# Designing an antibody Fv against BolA

The target was the cell division protein BolA from Gammaproteobacteria: MNPEDVKALLVTELAGCDVSVDGDGRHFDIRIVGDLFKGLRAVQRQQRVYAVLQSQIADGTIHAVNMKIFTPDEL

The starting Fv, numbered sequentially along each chain, was: VH: QVQLVESGGGLVKPGGSLRLSCAASGFTSDDSLDTWIRQAPGQGLEWVSYIFVFLGTIYYADSVKGRFTISRDNAKNSLFLQMNSLRVEDTAVYYCARLDLTSGEEVWGQGTTVTVSS VL: DIQMTQSPSSLSASVGDRVTITCRASQSIYSDLNWYQQKPGKAPKLLIYAASYLESGVPSRFSGSGSGTDFTLTISSLQPEDFATYYCQQSYNVSNFTFGQGTRLEIK

Co-folded model of the target and the binder:
């Protein structure tokens, strides 16, 4: 699975977010900016992203994910 | 609304075992972060283990890995901590805490005391 | 591991005083910092999340600030019920949440 595939999943499911994905096909660095994270704690934001990728993580297609999750206000 | 009650604490000798329970009551989400935190007498807070309930992901503090096991019974809305090979330094008040990942509401129990002593 | 160092470890203050407690992370945690209050014999209570957001029901005299490695909890006018121990906690590293060692705030 390449970074573009991961980005496509995230953009589809996380409406209105700016998504950037780097990685080697198994380990990915994800940066997401969106208003939908406003008022959420760090672990809530991470759970929202993990939920989109859950099946790929569970079947081993995605091995590891590093996430940086922001609202526009925080940047 | 959500209330958490810990039980199962007590006095145990080094090398022994205890099983802690945390029963939740009230309306709850199926998507929470459930945590065990401990506090030794006169000391600060130390996280022990937590579980992302929906995803099933589990983490342990290095000090308890291989000795403690976190688990849930979703039908009973209960969280457990199986503590094996107990050491004197495991003596603490053990709290359970639940963070509803949808609403952000965080609830703590009142704690249960574990004493590991000869 | 991300180590959290609080300063001071204890302080005495009078009702009405402005109180400042600091927390330093051993690496950048961006804004993933919580503040908890604990009274003797009670479970901790969340005050501040994401460095500066006030938890529902927490009085407005409490405020949080900072990002990166340096964070501050401020009580603008100390009340009798604010005498407690305060902990910072990082939630940036989901595999290892860590607390500061605590700051005991005592009545003068």
């Amino acid at each position: 699975m390449n970074p573009e595939d991961v980005k496509a999943l995230l953009v589809t499911e996380l409406a209105g977010c700016d998504v950037s994905v780097d990685g080697d096909g198994r380990h990915f660095d994800i940066r997401i900016v969106g208003d939908l994270f406003k008022g959420l704690r760090a672990v809530q934001r991470q759970q929202r992203v993990y939920a989109v990728l859950q099946s790929q993580i569970a079947d081993g297609t995605i091995h590891a994910v590093n996430m940086k999750i922001f609202t526009p206000d925080e940047l | 609304q959500v209330q958490l009650v810990e039980s199962g604490g007590g006095l145990v000798k080094p090398g022994g075992s205890l099983r802690l329970s945390c029963a939740a009551s009230g309306f709850t989400s199926d998507d929470s972060l459930d945590t065990w935190i401990r506090q030794a007498p006169g000391q600060g807070l130390e996280w022990v283990s937590y579980i992302f309930v929906f995803l099933g992901t589990i983490y342990y503090a290095d000090s308890v890995k291989g000795r403690f096991t976190i688990s849930r019974d979703n039908a009973k809305n209960s969280l457990f901590l199986q503590m094996n090979s107990l050491r004197v330094e495991d003596t603490a008040v053990y709290y359970c805490a639940r963070l509803d990942l949808t609403s952000g509401e965080e609830v703590w129990g009142q704690g249960t005391t574990v004493t590991v002593s000869s | 591991d991300i180590q959290m160092t609080q300063s001071p470890s204890s302080l005495s203050a009078s009702v009405g005083d402005r109180v400042t407690i600091t927390c330093r992370a051993s690496q950048s945690i961006y804004s993933d910092l919580n503040w908890y209050q604990q009274k003797p014999g009670k479970a901790p209570k969340l005050l501040i999340y994401a460095a500066s957001y006030l938890e529902s029901g927490v009085p407005s005299r409490f405020s949080g600030s900072g990002s990166g490695t340096d964070f501050t909890l401020t009580i603008s006018s100390l009340q009798p019920e604010d005498f407690a121990t305060y902990y910072c906690q990082q939630s940036y590293n989901v595999s290892n949440f860590t607390f500061g060692q605590g700051t005991r705030l005592e009545i003068k």

All structures and binding outcomes here were computed, not measured.

## The helical face and its flanks

The first variant was VH Leu101Glu, in CDR-H3. The leucine lay against target Val43, Gln44 and Gln47, and its backbone hydrogen-bonded to Gln44 and Arg48. The variant ranked worse than the baseline, the starting design. Glutamate kept only the Gln47 contact, suggesting that a charged side chain fitted this partly nonpolar patch poorly.

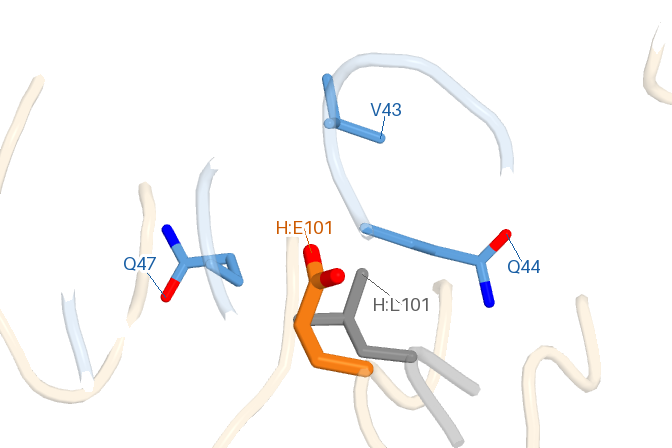
VH Leu101Glu with Val43, Gln44 and Gln47, showing the old side chain in gray, the new in orange and target residues in blue. In every panel, a dashed line is a polar contact in that particular model; some don't hold up in repeat predictions, and the text doesn't count them.

Next came VL Tyr30Asp + Tyr49Glu + Ser91Lys. Tyr30 rested on target Phe70, framework Tyr49 met Arg41 and hydrogen-bonded to the Gly39 backbone, and Ser91 grazed Ala42 and Gln46. Binding was predicted to weaken greatly. No reliable complex emerged; losing the aromatic rings may have mattered, but the edits could not be separated.

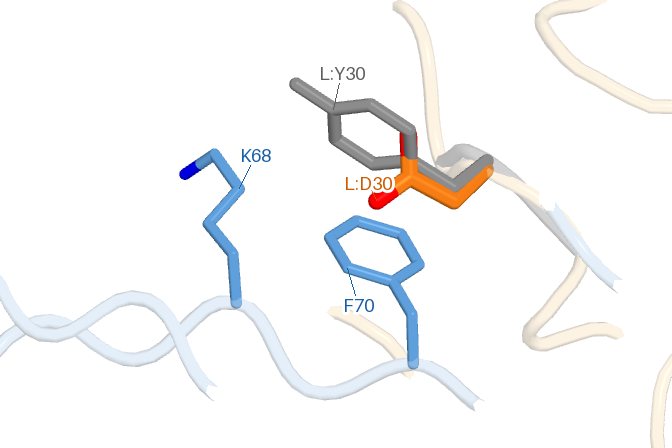
VL Tyr30Asp, overlaid on the baseline pose, with target Lys68 and Phe70.

VL Tyr92Met replaced a CDR-L3 tyrosine that hydrogen-bonded to target Lys68. The ranking hardly moved. Methionine only brushed Gln46, so the hydrogen bond appeared dispensable.

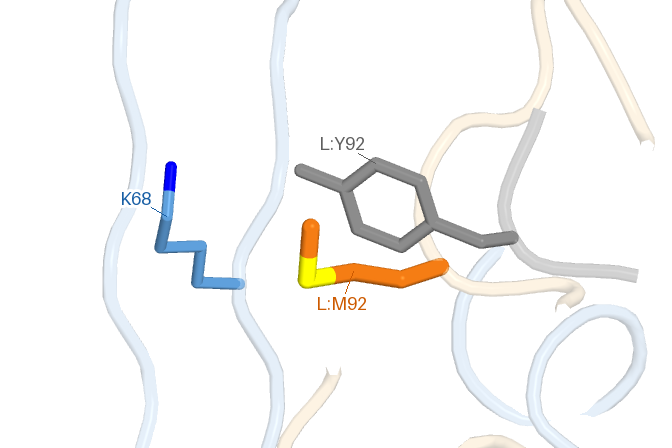
VL Tyr92Met with target Lys68.

VH Ser103Ala altered a CDR-H3 residue that just reached target Gln44. It was expected neither to help nor to hurt. Alanine kept that faint contact, implying little role for the hydroxyl.

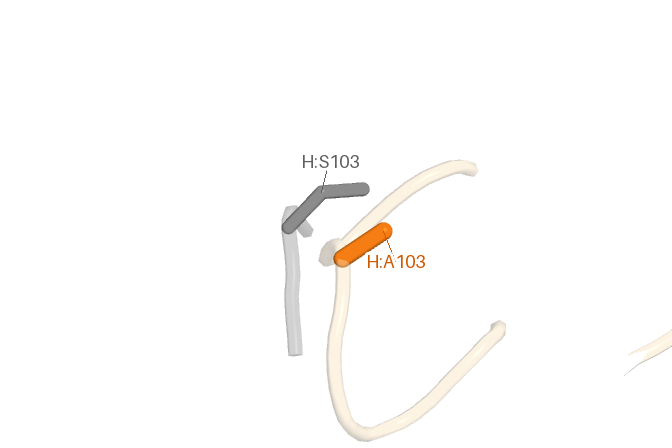
Close-up of VH Ser103Ala.

## Around target Arg41

In VH Leu99Pro + VL Tyr30Lys + VL Asn34Ile, the original leucine leaned on target Arg41, the tyrosine covered Phe70, and the asparagine skimmed Arg41. This variant ranked far worse, with no dependable binding arrangement. Proline may have distorted CDR-H3, or lysine may have been repelled by target Lys68.

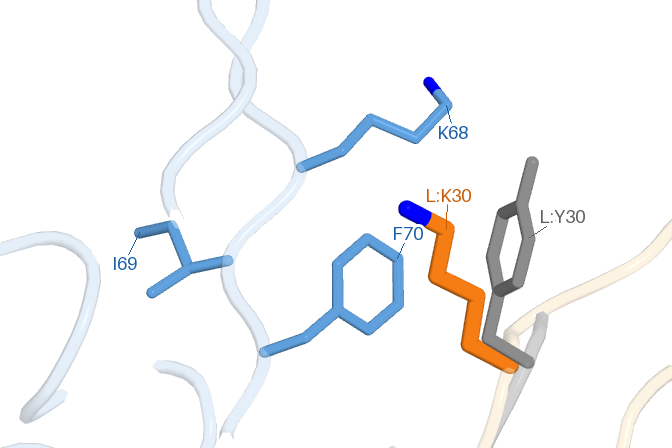
VL Tyr30Lys, overlaid on the baseline pose, with target Lys68, Ile69 and Phe70.

VH Leu99Glu + VH Glu106Gln + VL Asp32Val changed the leucine against target Arg41, the glutamate salt-bridged to it, and a CDR-L1 aspartate touching Ala42. The combination was expected to hurt badly, and its placement on BolA was uncertain. Glutamine could not form the salt bridge, a plausible but unisolated cause.

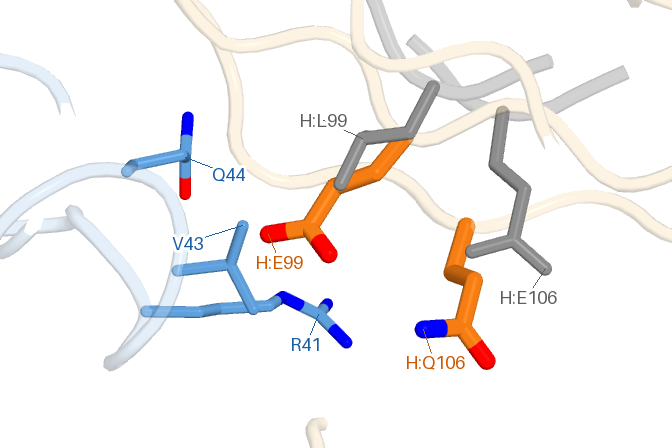
VH Leu99Glu + Glu106Gln with target Arg41, Val43 and Gln44.

VH Glu106Asp shortened that same partner of target Arg41 while preserving its charge. Binding was predicted to weaken. The salt bridge survived and aspartate also nestled against the arginine, so the contacts did not explain the loss. Glutamate's longer reach may have allowed better geometry.

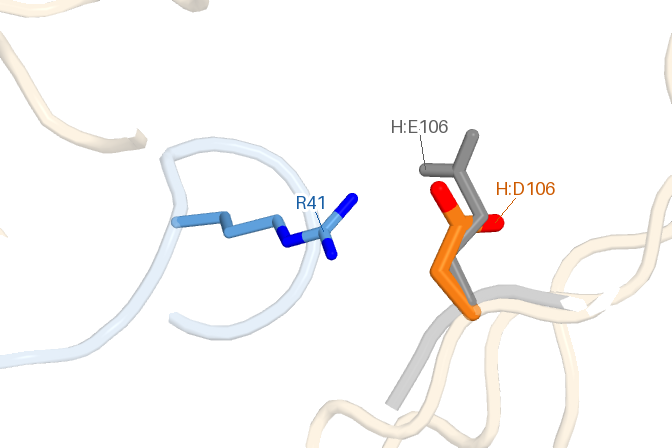
VH Glu106Asp with target Arg41.

## The edges of the heavy-chain loops

VH Thr102Asp put a negative charge where threonine had lightly touched target Gln44 and Arg48. It ranked level with the baseline. Both contacts stayed marginal, and no salt bridge formed despite the nearby arginine.

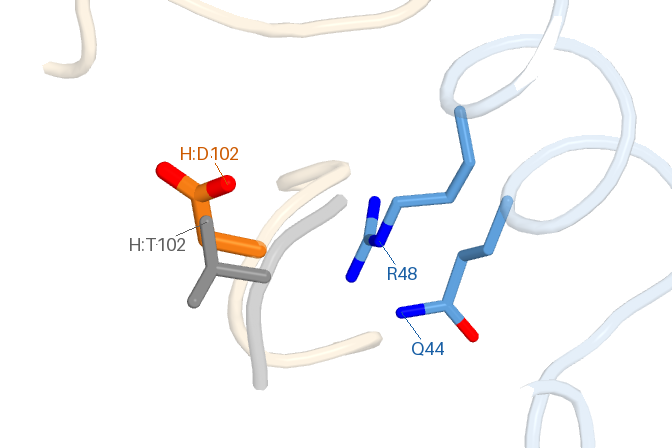
VH Thr102Asp with target Gln44 and Arg48.

VH Asp100Ile made a residue at the fringe of target Gln44 hydrophobic. Predicted binding was essentially unchanged, and isoleucine remained peripheral. VH Phe52 gained contact with target Tyr50, while VH Asp31 lost Gln47 and VH Leu101 lost its backbone bond to Arg48, changes that may have offset each other.

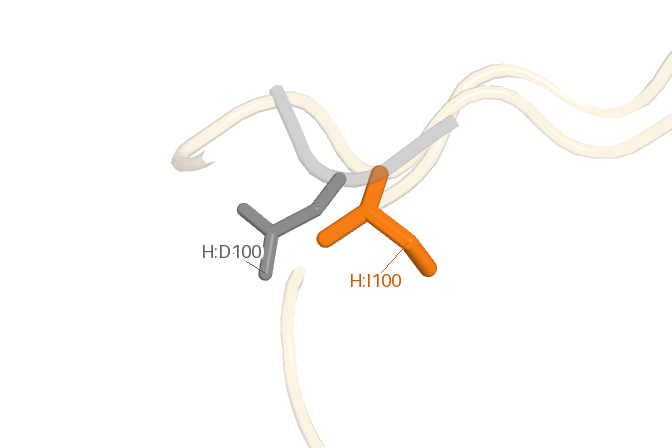
Close-up of VH Asp100Ile.

VH Leu55Val + VL Asn34Lys + VL Ser91Thr combined a CDR-H2 position lying against target Tyr50 and Gln54 with light-chain positions grazing Arg41 (Asn34) and Ala42 and Gln46 (Ser91). It ranked far worse, and no trustworthy pose was found. Placing lysine beside the positive Arg41 was one possible cause, and shortening the leucine another.

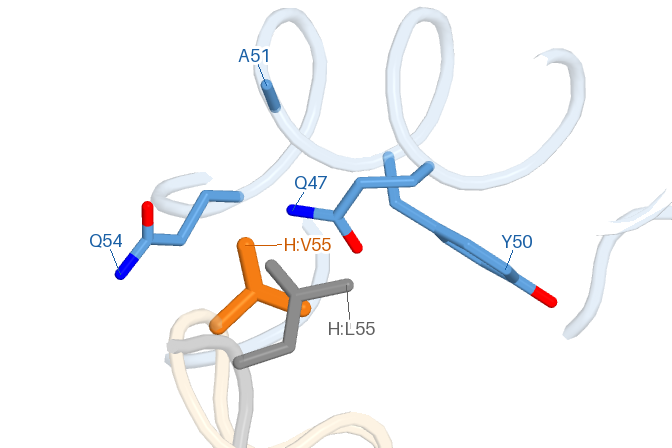
VH Leu55Val with target Gln47, Tyr50, Ala51 and Gln54.

VH Asp100Glu lengthened the aspartate bordering target Gln44. The ranking stayed about the same. Glutamate made no lasting target contact, and the VH Leu101 backbone bond to Arg48 again disappeared at little apparent cost.

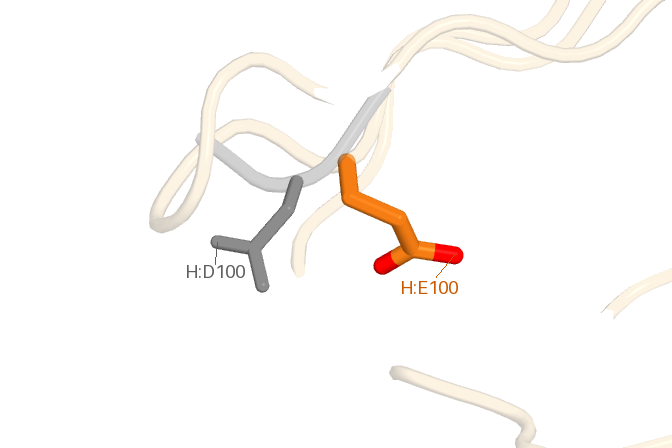
Close-up of VH Asp100Glu.

## CDR-L3 and the start of the helix

VL Ser91Asp added a charge where serine had brushed target Ala42 and Gln46. It was predicted to strengthen binding and became the baseline. Aspartate settled against Ala42, while VL Tyr30 gained contact with target Leu75 and VL Ser31 with Glu74. A carboxylate probably suited this spot near Arg41 and the helix's amino end, which carries a partial positive charge.

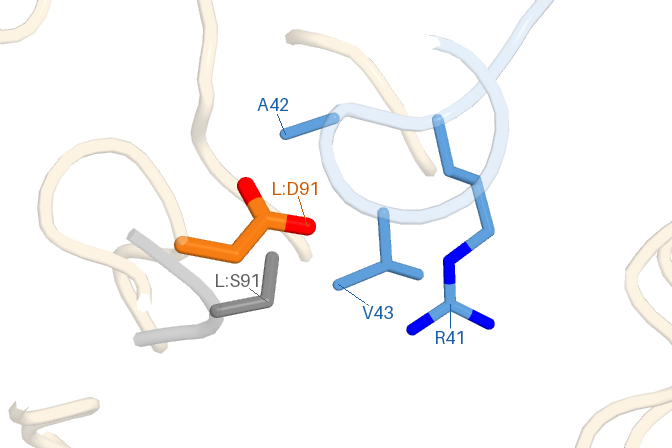
VL Ser91Asp with target Arg41, Ala42 and Val43.

In VH Asp100Gly + VL Val94Phe + VL Phe97Gly, the aspartate had skimmed target Gln44, the valine had met Gln46, and the phenylalanine had covered Val43. The variant ranked worse than the new baseline. Phe94 still reached Gln46, but Gly97 lost Val43, and VH Asp31 lost Gln47. Uncovering the hydrophobic valine was a likely cost, though the glycines could also have loosened their loops.

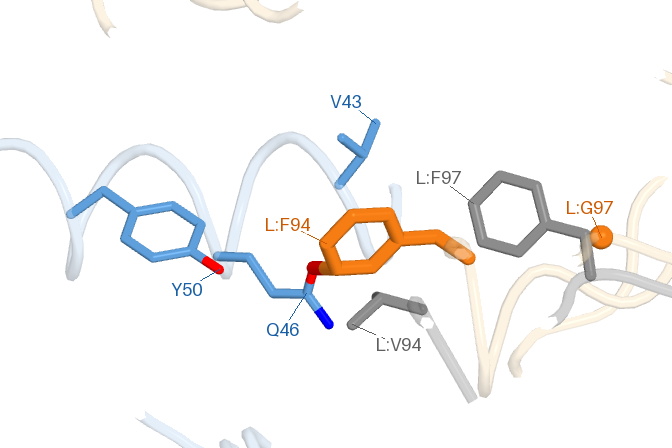
VL Val94Phe + Phe97Gly with target Val43, Gln46 and Tyr50.

## The heavy chain along the helix

VH Asp31Asn + Phe52Val + Leu55Met altered a CDR-H1 aspartate hydrogen-bonded to target Gln47, a phenylalanine against Val43, and a leucine against Tyr50. Together the edits were expected to help, and all were carried forward. Asn31 touched Gln47 without the hydrogen bond, Val52 only grazed Val43, and Met55 retained Tyr50. VH Thr102 gained a backbone bond to target Arg48, while VH Leu33 lost Val43 and VL Tyr92 lost Lys68. These contacts gave no clear explanation, and no single edit could be credited.

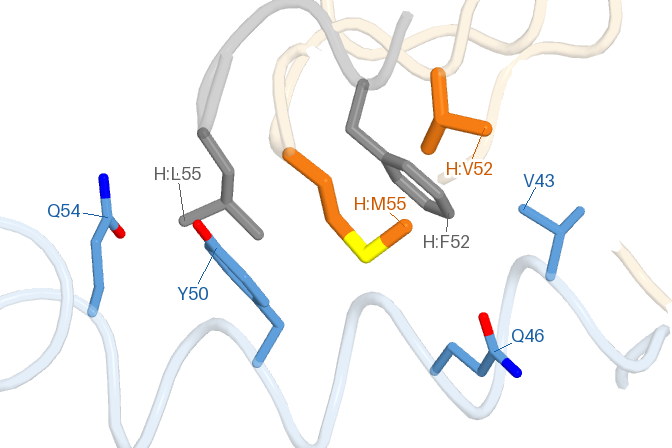
VH Leu55Met + Phe52Val with target Val43, Gln46, Tyr50 and Gln54.

VH Thr57Ser trimmed a CDR-H2 residue with no consistent target contact. It ranked about the same. Serine also stayed clear of BolA, although VH Leu101 lost its packing against target Gln44.

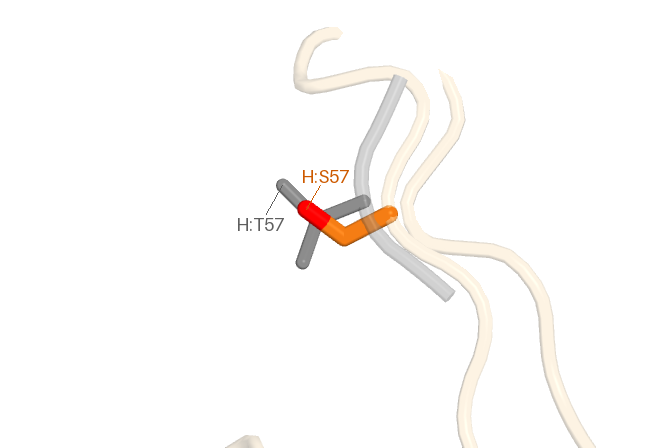
Close-up of VH Thr57Ser.

VH Ser103Leu enlarged the serine at the margin of target Gln44. Little change in binding was predicted. Like alanine, leucine scarcely reached the target, suggesting that this side chain lay mostly outside the interface.

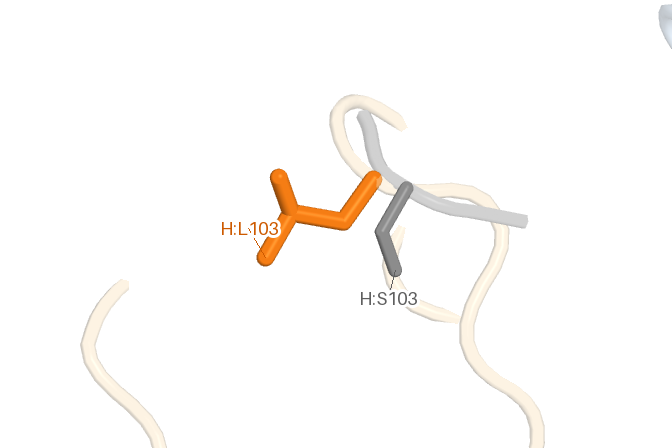
Close-up of VH Ser103Leu.

VH Phe54Ser removed a CDR-H2 ring that lay across target Gln46, Gln47 and Tyr50. The variant ranked better and became the baseline. Serine only brushed Gln47, Tyr50 and Gln54, and VH Asn31 lost Gln47. However, VH Met55 gained packing against Gln46 and a backbone hydrogen bond to Tyr50, and VH Leu33 regained Val43. The smaller residue probably let its neighbors approach the helix more closely.

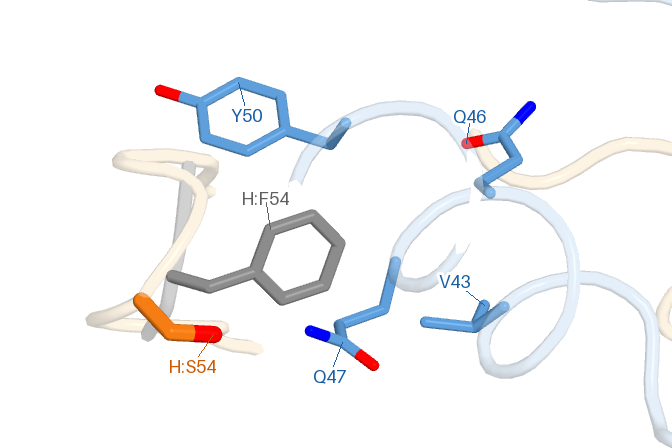
VH Phe54Ser with target Val43, Gln46, Gln47 and Tyr50.

## What BolA asked of a binder

The best design carried VH Asp31Asn + Phe52Val + Phe54Ser + Leu55Met and VL Ser91Asp. It ranked far better than the start, with a confidently modelled interface.

Its sequence was: VH: QVQLVESGGGLVKPGGSLRLSCAASGFTSDNSLDTWIRQAPGQGLEWVSYIVVSMGTIYYADSVKGRFTISRDNAKNSLFLQMNSLRVEDTAVYYCARLDLTSGEEVWGQGTTVTVSS VL: DIQMTQSPSSLSASVGDRVTITCRASQSIYSDLNWYQQKPGKAPKLLIYAASYLESGVPSRFSGSGSGTDFTLTISSLQPEDFATYYCQQDYNVSNFTFGQGTRLEIK

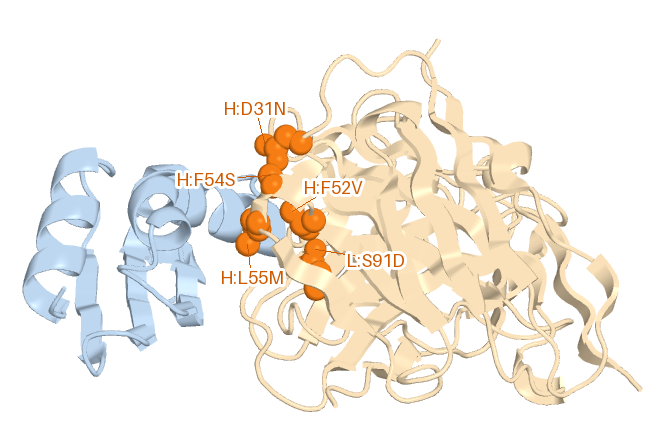
The final complex, with the target in pale blue, the binder in pale orange and the changed side chains as orange spheres.

The predictions favored acidic partners for target Arg41. In the final model, VH Glu106 and VL Asp91 both formed salt bridges to it, VL Tyr36 hydrogen-bonded to it, and VH Leu99 and VL Tyr49 lay against it.

Along the helix, they favored nonpolar side chains. VH Leu33, VH Leu101 and VL Val94 covered target Val43, while VH Met55 spanned Gln46, Gln47 and Tyr50 beside a small residue at VH 54. The backbones of VH 55, 101 and 102 supplied hydrogen bonds. On the flanks, VL Tyr49 and Tyr53 met target Gly39, VL Tyr30 covered Phe70, Glu74 and Leu75, and VL Ser31 hydrogen-bonded to Glu74. VL Asp32 sat near that glutamate's like charge, a possible remaining weakness.

The single edits tried at VH 57, 100, 102 and 103 and VL 92 made little predicted difference. The predictions argued against glutamate at VH 101 and a shorter acid at VH 106. Less certainly, since the evidence came from combined edits, they disfavored lysine near target Arg41, replacing VH Leu99, and removing the rings at VL 30, 49 and 97.